The starting design is a 79-residue minibinder made of two helices joined by a short loop. It lies along a segment of the chromosome segregation protein SMC from an unclassified member of the Spirulinaceae. All structures and effects described here are computational predictions, and real binding may differ.

Target sequence: MLHLAQVQKRSATGGIKLELLATQTDASHWAIDKRGVLVADLEALTAVPLLGEGTLILVEIDESGQFSRAEAATDWVLSLVQRASAETQSPRDLLREEEEQIEQWRQELTLQSQDITRRNLEIETRREQIEALEDSLKLEKEKLEVLEMSLQQEKAELAQHPQDGNE

Starting binder sequence: GLTPEEKLEIKILLFERYKKERRRIVRRYIKDRRKIYEKYANGKITLKEFDDEIDDLDDDFISKIKKLQQKYARLVRRV

Computed backbone of the complex, before any changes:
Amino acid sequence: MLHLAQVQKRSATGGIKLELLATQTDASHWAIDKRGVLVADLEALTAVPLLGEGTLILVEIDESGQFSRAEAATDWVLSLVQRASAETQSPRDLLREEEEQIEQWRQELTLQSQDITRRNLEIETRREQIEALEDSLKLEKEKLEVLEMSLQQEKAELAQHPQDGNE
Amino acid sequence: GLTPEEKLEIKILLFERYKKERRRIVRRYIKDRRKIYEKYANGKITLKEFDDEIDDLDDDFISKIKKLQQKYARLVRRV
Repeated sequence: MLHLAQVQKRSATGGIKLELLATQTDASHWAIDKRGVLVADLEALTAVPLLGEGTLILVEIDESGQFSRAEAATDWVLSLVQRASAETQSPRDLLREEEEQIEQWRQELTLQSQDITRRNLEIETRREQIEALEDSLKLEKEKLEVLEMSLQQEKAELAQHPQDGNE
Repeated sequence: GLTPEEKLEIKILLFERYKKERRRIVRRYIKDRRKIYEKYANGKITLKEFDDEIDDLDDDFISKIKKLQQKYARLVRRV
């Protein structure tokens, strides 16, 4: 695992004390972890050109606690600062903006579904009103047909019994 | 011609396809990013190589996401 460490004052017994400050928890995440001090031999730290008190180094430590390599943290920190200050949109910023857009699209689809449901209910209501009008017109037509037959019957009866004229 | 209900169904299917493809792109990006960090942590690449690989991966990811957004927007408009 990769650790960020700070060089402490040199031990009287010849090793270098390293205060652990942070540990890589997965490939892209770090946790602050100030629970350990290590004593390392100078031979393990040959790749670090300056080991003054307070120097920040990156160290790789296996699960048994053995050093596998070390390097100065300066360039790593500068690389992080450069990426954080970049003018181009970061992938994190893009994803955040996109999640907002996705929620907006979801809400638009929901509103369209509600609008379709409302319009279908209006169409059904209008259809029911048209059916009621058709039924009413059918009844009026039937009433007029009955009345017409009654008038034809009266006309026929008057023709069989014409009113006497004169006399 | 398509009913408004059929058009909505097509838009929902396009939205689900968009979300599925987006998830695939994001998952691959996370996986590839972890690999680059592991290579640097294990000493297999220099810091300059690490920075270059991260920059290339980020640019590729941004391009793929923006192209996917444009594709979805175009398809939905044609419905």

The binder's first helix follows a long target helix, with Leu8 against the target's Ile116, Phe15 and Tyr18 against Ile102 and Trp105, and Arg22 forming salt bridges to Glu98 and Glu99. Near the loop, the binder meets the target's strands and Trp76. Its second helix then runs back past the target's Arg83, Pro91 and Leu94.

The first variant has leucine in place of Lys19, which grazes the target's Ile102, and tryptophan in place of Asp55, which makes no steady contact. Predicted binding is improved, and both mutations are carried forward. Leu19 packs against Ile102, while Trp55 lies against the target's Arg83, Ala86 and Thr88. Both probably bury more nonpolar surface, although their contributions cannot be separated.

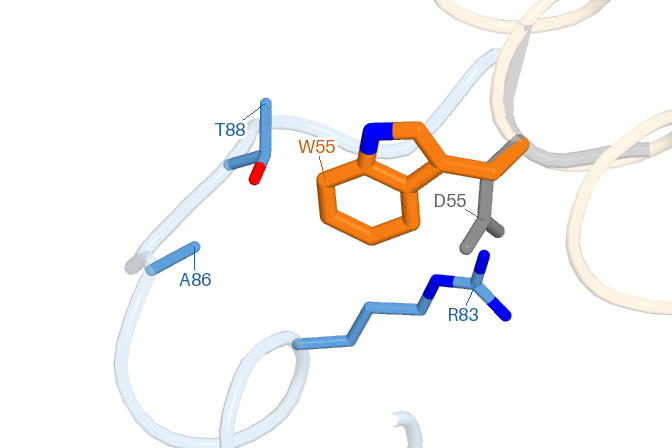
Tryptophan (orange) in place of Asp55 (gray, overlaid on the new pose), with the target's Arg83, Ala86 and Thr88 in blue. The close-ups each come from a single predicted structure, whose polar contacts are dashed; a bond that most other predictions lack is treated as absent in the text.

Next, serine is tried in place of Glu5, which touches the target's Ile116 and hydrogen bonds to Asn120, with threonine in place of Leu47, which rests on the target's Leu58 and Trp76. Predicted binding is essentially unchanged, and the pair is not kept. Ser5 loses the hydrogen bond, but Thr47 retains its packing and adds hydrogen bonds to the target's Glu71. Loss and gain may cancel, or both may be small.

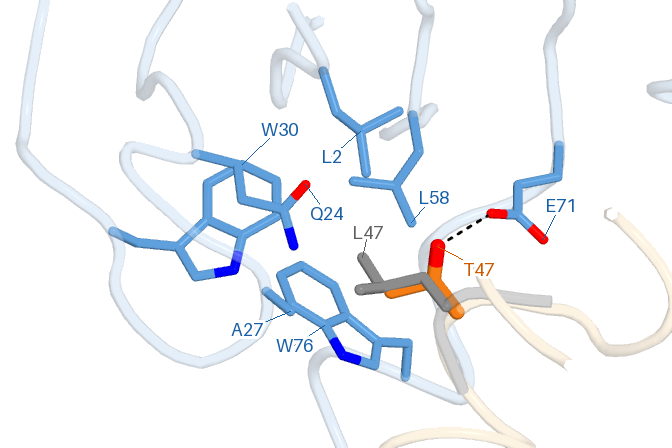
Threonine in place of Leu47, with target residues including Leu58, Glu71 and Trp76.

Another variant puts threonine in place of Ile12, which contacts the target's Leu109, and glutamine in place of Asp59, which has no steady partner. It ranks better and becomes the best design so far. Thr12 only brushes Leu109, which the binder's Leu8 now reaches, and Gln59 lightly touches the target's Thr88. These modest shifts do not clearly explain the gain.

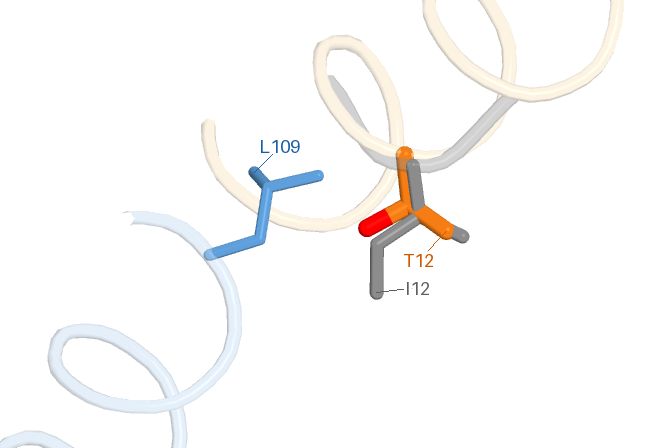
Threonine in place of Ile12, beside the target's Leu109.

Three mutations come next: glutamine in place of Glu6, phenylalanine in place of Leu47 and valine in place of Ile62. Glu6 has no steady contact, Leu47 now sits among the target's Leu2, Trp30, Leu58 and Trp76, and Ile62 meets the target's Pro91 and Leu94. The combination is predicted to strengthen binding, and all three are carried forward. Phe47 occupies the same hydrophobic pocket and gains a backbone hydrogen bond to the target's Glu71, as does the binder's Lys48. Val62 keeps its partners, and Gln6 still has none. The ring may fill the pocket more fully, but its effect is not isolated.

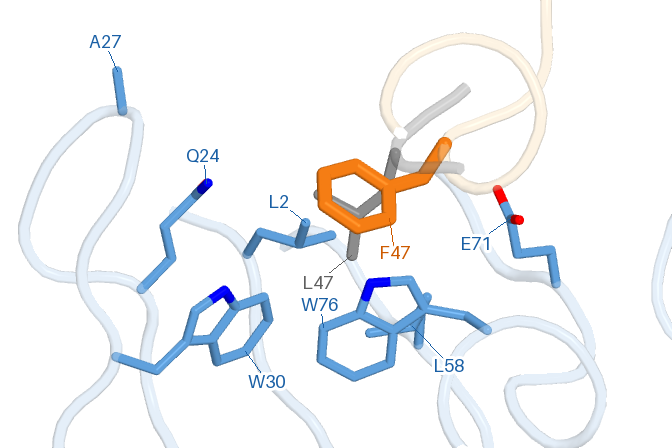
Phenylalanine in place of Leu47, with the target's Leu2, Trp30, Leu58, Glu71 and Trp76.

Glutamate in place of Lys11, which hydrogen bonds to the target's Gln112, is combined with glutamine in place of Asp58, which lies against the target's Pro91. Predicted binding is reduced, and the variant is set aside. Gln58 still meets Pro91, but Glu11 turns to the target's Trp105 and Leu109, and the binder's Gln69 leaves Trp105. Losing the Gln112 bond, or placing an acid on this acid-rich target, may be costly.

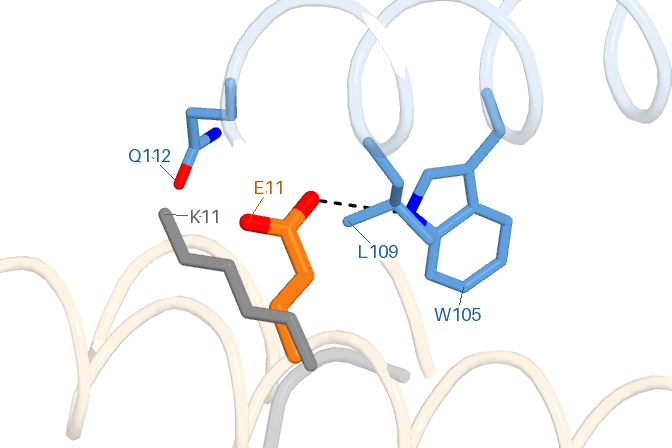
Glutamate in place of Lys11, with the target's Trp105, Leu109 and Gln112.

The following variant has tyrosine in place of Leu8, tyrosine in place of Phe47 and isoleucine in place of Trp55. Leu8 covers the target helix from Leu109 to Ile116, Phe47 fills the pocket, and Trp55 lies on the target's Arg83 and Thr88. This is expected to be a much weaker binder. Tyr8 loses Gln112, Tyr47 loses the target's Leu2, Trp30 and Glu71, and Ile55 scarcely reaches Arg83. The added hydroxyl may fit the pocket poorly, but all three sites suffer together.

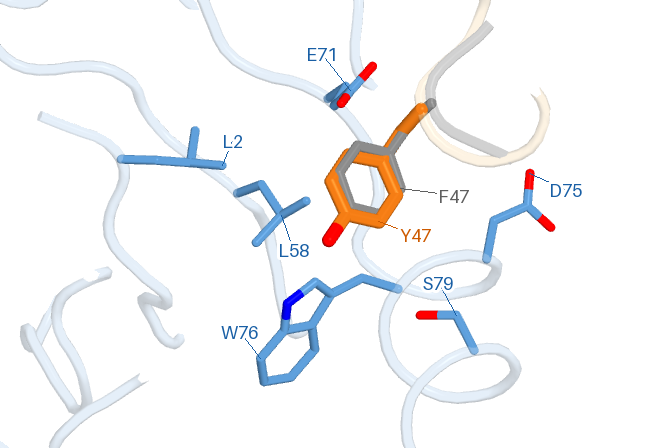
Tyrosine in place of Phe47, overlaid on the new pose, with target residues including Leu2, Leu58 and Trp76.

Asparagine is then tried in place of Arg22, which pairs with the target's Glu98 and Glu99 and touches Ile102, alongside tyrosine in place of Val62, which rests on the target's Pro91 and Leu94. The variant ranks worse. Asn22 offers only a hydrogen bond to Glu98, so the lost salt bridges are a likely cause. Tyr62 keeps its packing and bonds to the backbone of the target's Gln89, but the binder's Lys66 loses its own bond to that residue.

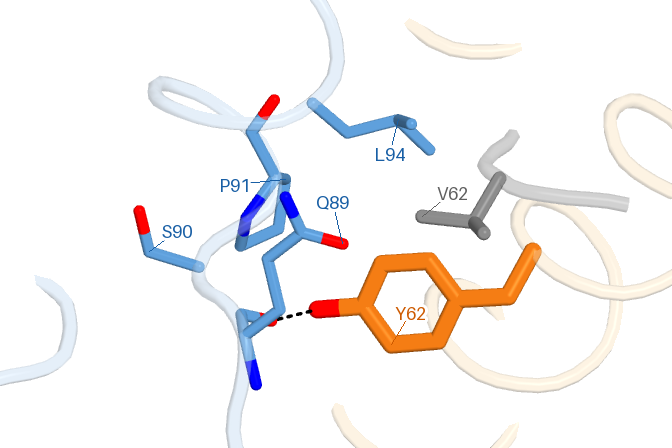
Tyrosine in place of Val62, with the target's Gln89, Ser90, Pro91 and Leu94.

The next variant carries alanine in place of both Arg34 and Lys48, and asparagine in place of Asp52. Arg34 has no steady contact, Lys48 lies against the target's Asp75 and Trp76, and Asp52 forms a salt bridge with the target's Arg83. The set is predicted to be damaging. Ala34 remains out of contact and Ala48 keeps the lysine's partners, whereas Asn52 only skims the target's Ser79 and Arg83. The missing charge pair is the most evident explanation.

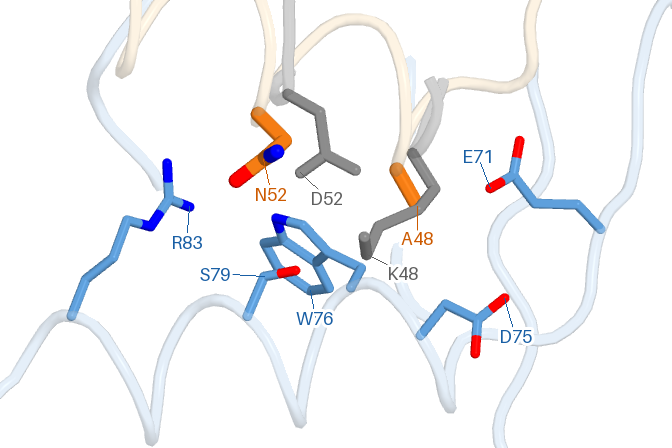
Alanine in place of Lys48 and asparagine in place of Asp52, with the target's Asp75, Trp76, Ser79 and Arg83.

Asparagine in place of Asp52, the partner of the target's Arg83, is also tested with aspartate in place of Glu5, which reaches the target's Ile116 and Asn120. These mutations are predicted to weaken binding. The shorter Asp5 hardly meets either residue. Asn52 hydrogen bonds to Arg83, but a neutral amide is probably a poor substitute for a carboxylate beside arginine.

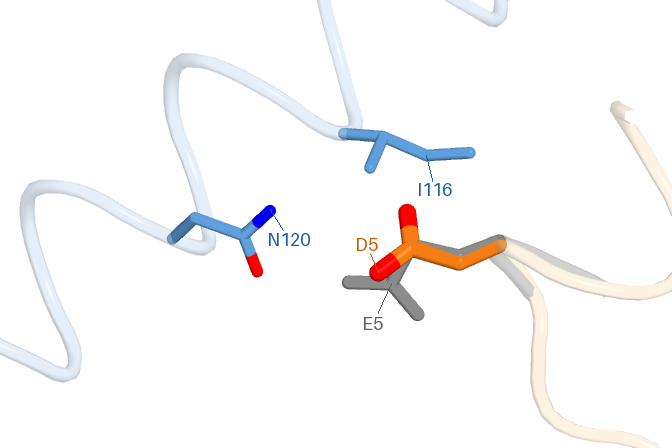
Aspartate in place of Glu5, with the target's Ile116 and Asn120.

Aspartate in place of Glu5 is now combined with leucine in place of Gly43, which grazes the target's Arg69, and proline in place of Tyr72, which touches the target's Trp105. The combination is predicted to be tolerated, but with no gain it is not kept. Asp5 again falls short, Leu43 packs against Arg69, and Pro72 loses contact. Unless Leu43 masks a cost, the Glu5 and Tyr72 contacts matter little, which points to Asn52 as the liability in the preceding variant.

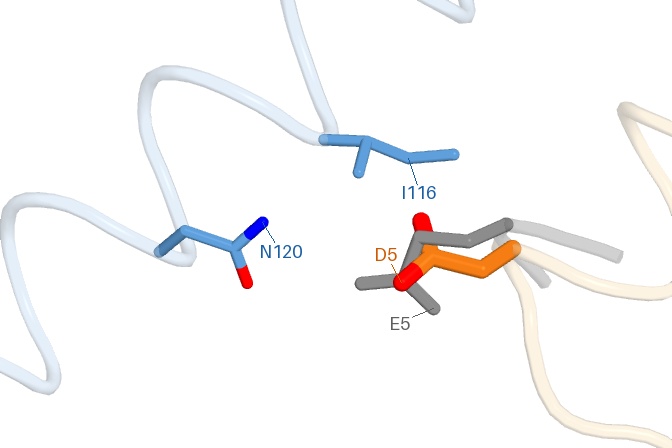
Aspartate in place of Glu5 in this variant, with the target's Ile116 and Asn120.

Glutamine in place of Pro4, glutamate in place of Lys11 and leucine in place of Lys48 are tested together. The original residues contact the target's Ile116, its Gln112, and its Asp75 and Trp76, respectively. Predicted binding is reduced. Gln4 has only a light hold on Ile116, and Leu48 preserves the lysine's contacts. Glu11 again abandons Gln112 for Trp105, this time with the binder's Gln69 and Tyr72 both leaving that ring, which strengthens the suspicion that glutamate is unsuitable here.

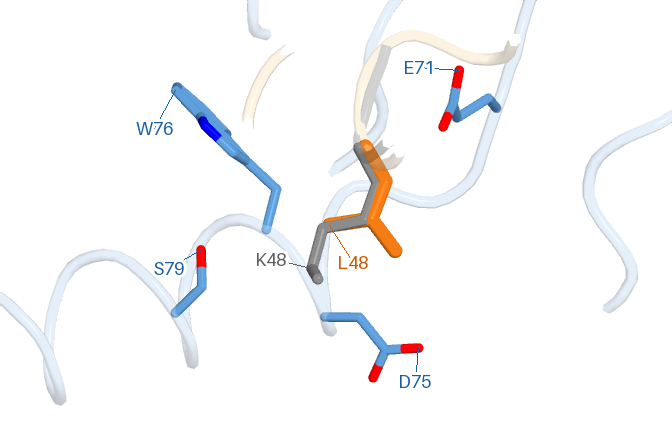
Leucine in place of Lys48, with the target's Glu71, Asp75, Trp76 and Ser79.

Another variant has asparagine in place of Asp52, isoleucine in place of Val62 and methionine in place of Gln69. The outgoing residues meet the target's Arg83, its Pro91 and Leu94, and its Glu98 and Trp105, respectively. It ranks worse. Ile62 adds contact with the target's Ser90, and Met69 exchanges Trp105 for Gln101. Asn52 once more reduces the salt bridge to a hydrogen bond, a plausible cause shared with earlier variants.

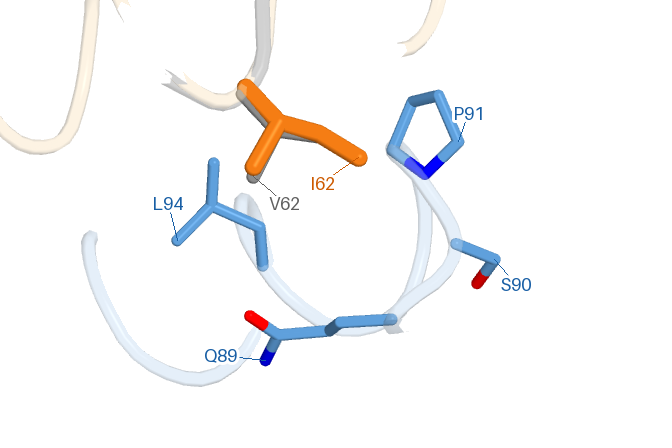
Isoleucine in place of Val62, with the target's Gln89, Ser90, Pro91 and Leu94.

Histidine in place of Arg33, which has no steady partner, accompanies arginine in place of the pocket residue Phe47. A weaker binder is expected. His33 makes no contact either. Arg47 keeps the target's Leu2 and Leu58 but loses Trp30 and Trp76, and the binder's Asp51 loses its salt bridge to the target's Arg83. A charged group probably suits this hydrophobic pocket poorly.

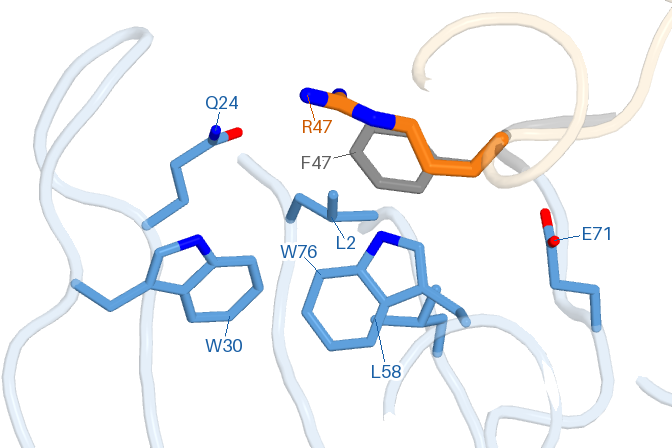
Arginine in place of Phe47, with target residues including Leu2, Trp30, Leu58 and Trp76.

Tyrosine is tried in place of Phe15, which nestles among the target's Ile102, Trp105, Arg106 and Leu109, with tryptophan in place of Lys48, beside the target's Asp75 and Trp76. The pair is predicted to be damaging. Both new residues keep the old partners, so direct contacts do not explain the result, although the binder's Ile65 and Gln69 slip away from the target's Glu98.

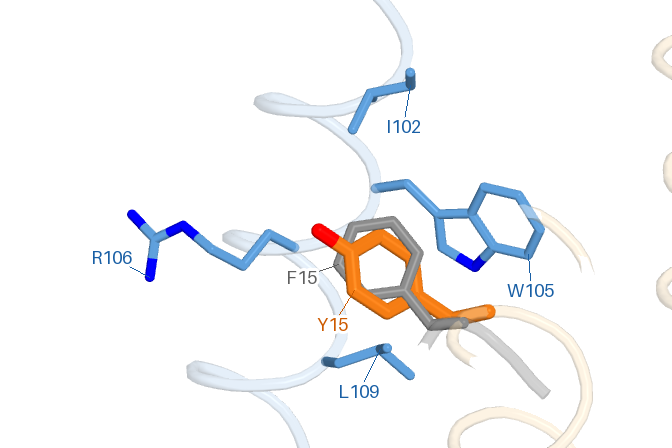
Tyrosine in place of Phe15, with the target's Ile102, Trp105, Arg106 and Leu109.

Methionine in place of Phe15, in that same patch, is paired with glutamine in place of Asp52, opposite the target's Arg83. Predicted binding is reduced. Met15 no longer reaches the target's Ile102, and Gln52 makes a hydrogen bond without the charge pairing. Either loss could be responsible.

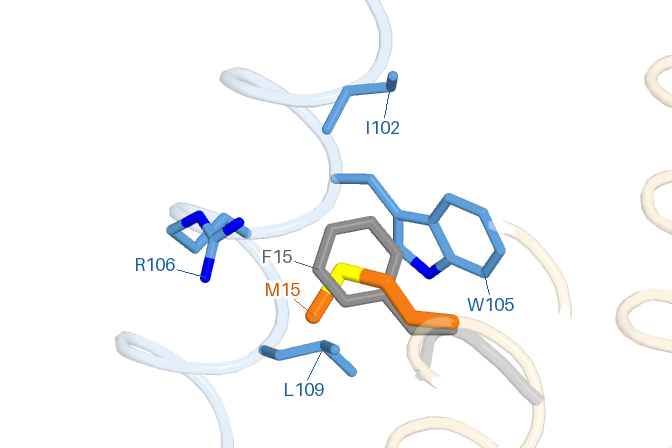
Methionine in place of Phe15, with the target's Ile102, Trp105, Arg106 and Leu109.

Histidine in place of Lys11, the partner of the target's Gln112, is tested with glutamate in place of Tyr18, which covers the target's Ile102 and Trp105 and hydrogen bonds to Glu98. The variant ranks far worse, and no reliable bound arrangement is predicted, so its contacts cannot be read. Glu18 would remove aromatic packing and put a negative charge near Glu98, a likely penalty, though His11 may contribute.

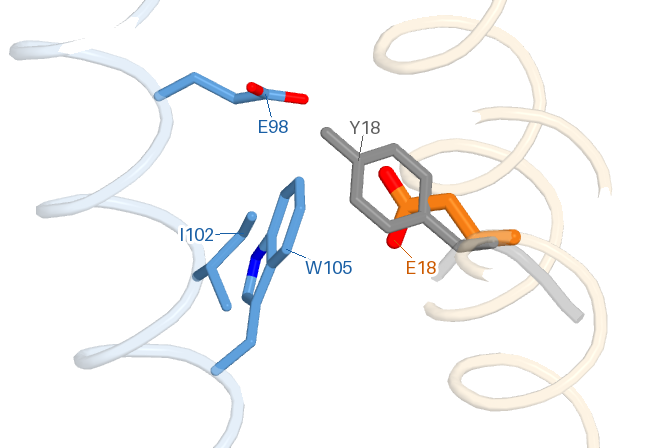
Glutamate in place of Tyr18, laid onto the earlier pose, with the target's Glu98, Ile102 and Trp105.

The best design overall is the fourth variant, which carries Gln6, Thr12, Leu19, Phe47, Trp55, Gln59 and Val62. It ranks far better than the starting design, and its interface is predicted with confidence.

Final binder sequence: GLTPEQKLEIKTLLFERYLKERRRIVRRYIKDRRKIYEKYANGKITFKEFDDEIWDLDQDFVSKIKKLQQKYARLVRRV

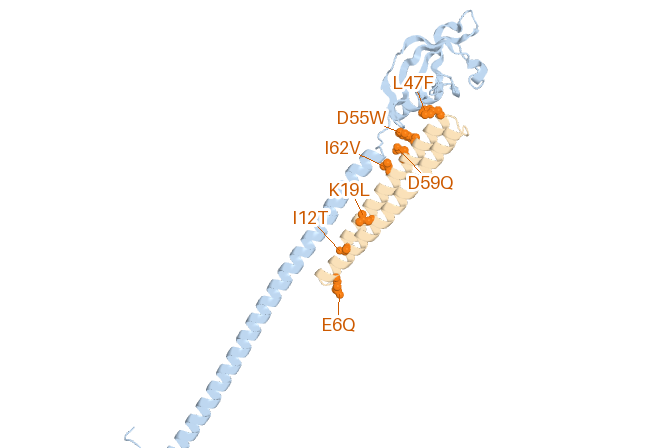
The final complex, with the target in pale blue, the binder in pale orange and the mutated side chains as orange spheres.

Because mutations were always tested in groups, the preferences of this target remain inferences. Along its long helix, the predictions favor a binder with aromatic Phe15 and Tyr18 over the target's Ile102 and Trp105, flanked by nonpolar Leu8 and Leu19. They also favor positive side chains at binder position 22, facing Glu98 and Glu99, and at position 11, facing Gln112.

On the binder's second helix, they favor phenylalanine at position 47 for the pocket formed by the target's Leu2, Trp30, Leu58 and Trp76. The target's Arg83 is best met by Asp51 and Asp52 with a broad ring at position 55, and its Pro91 and Leu94 by Phe61 and a compact valine at position 62. Binder positions 5 and 72 appear more forgiving. The predictions disfavor acids at positions 11 and 18, neutral amides at 22 and 52, and tyrosine or arginine at 47, and they offer no support for replacing Phe15 or Lys48.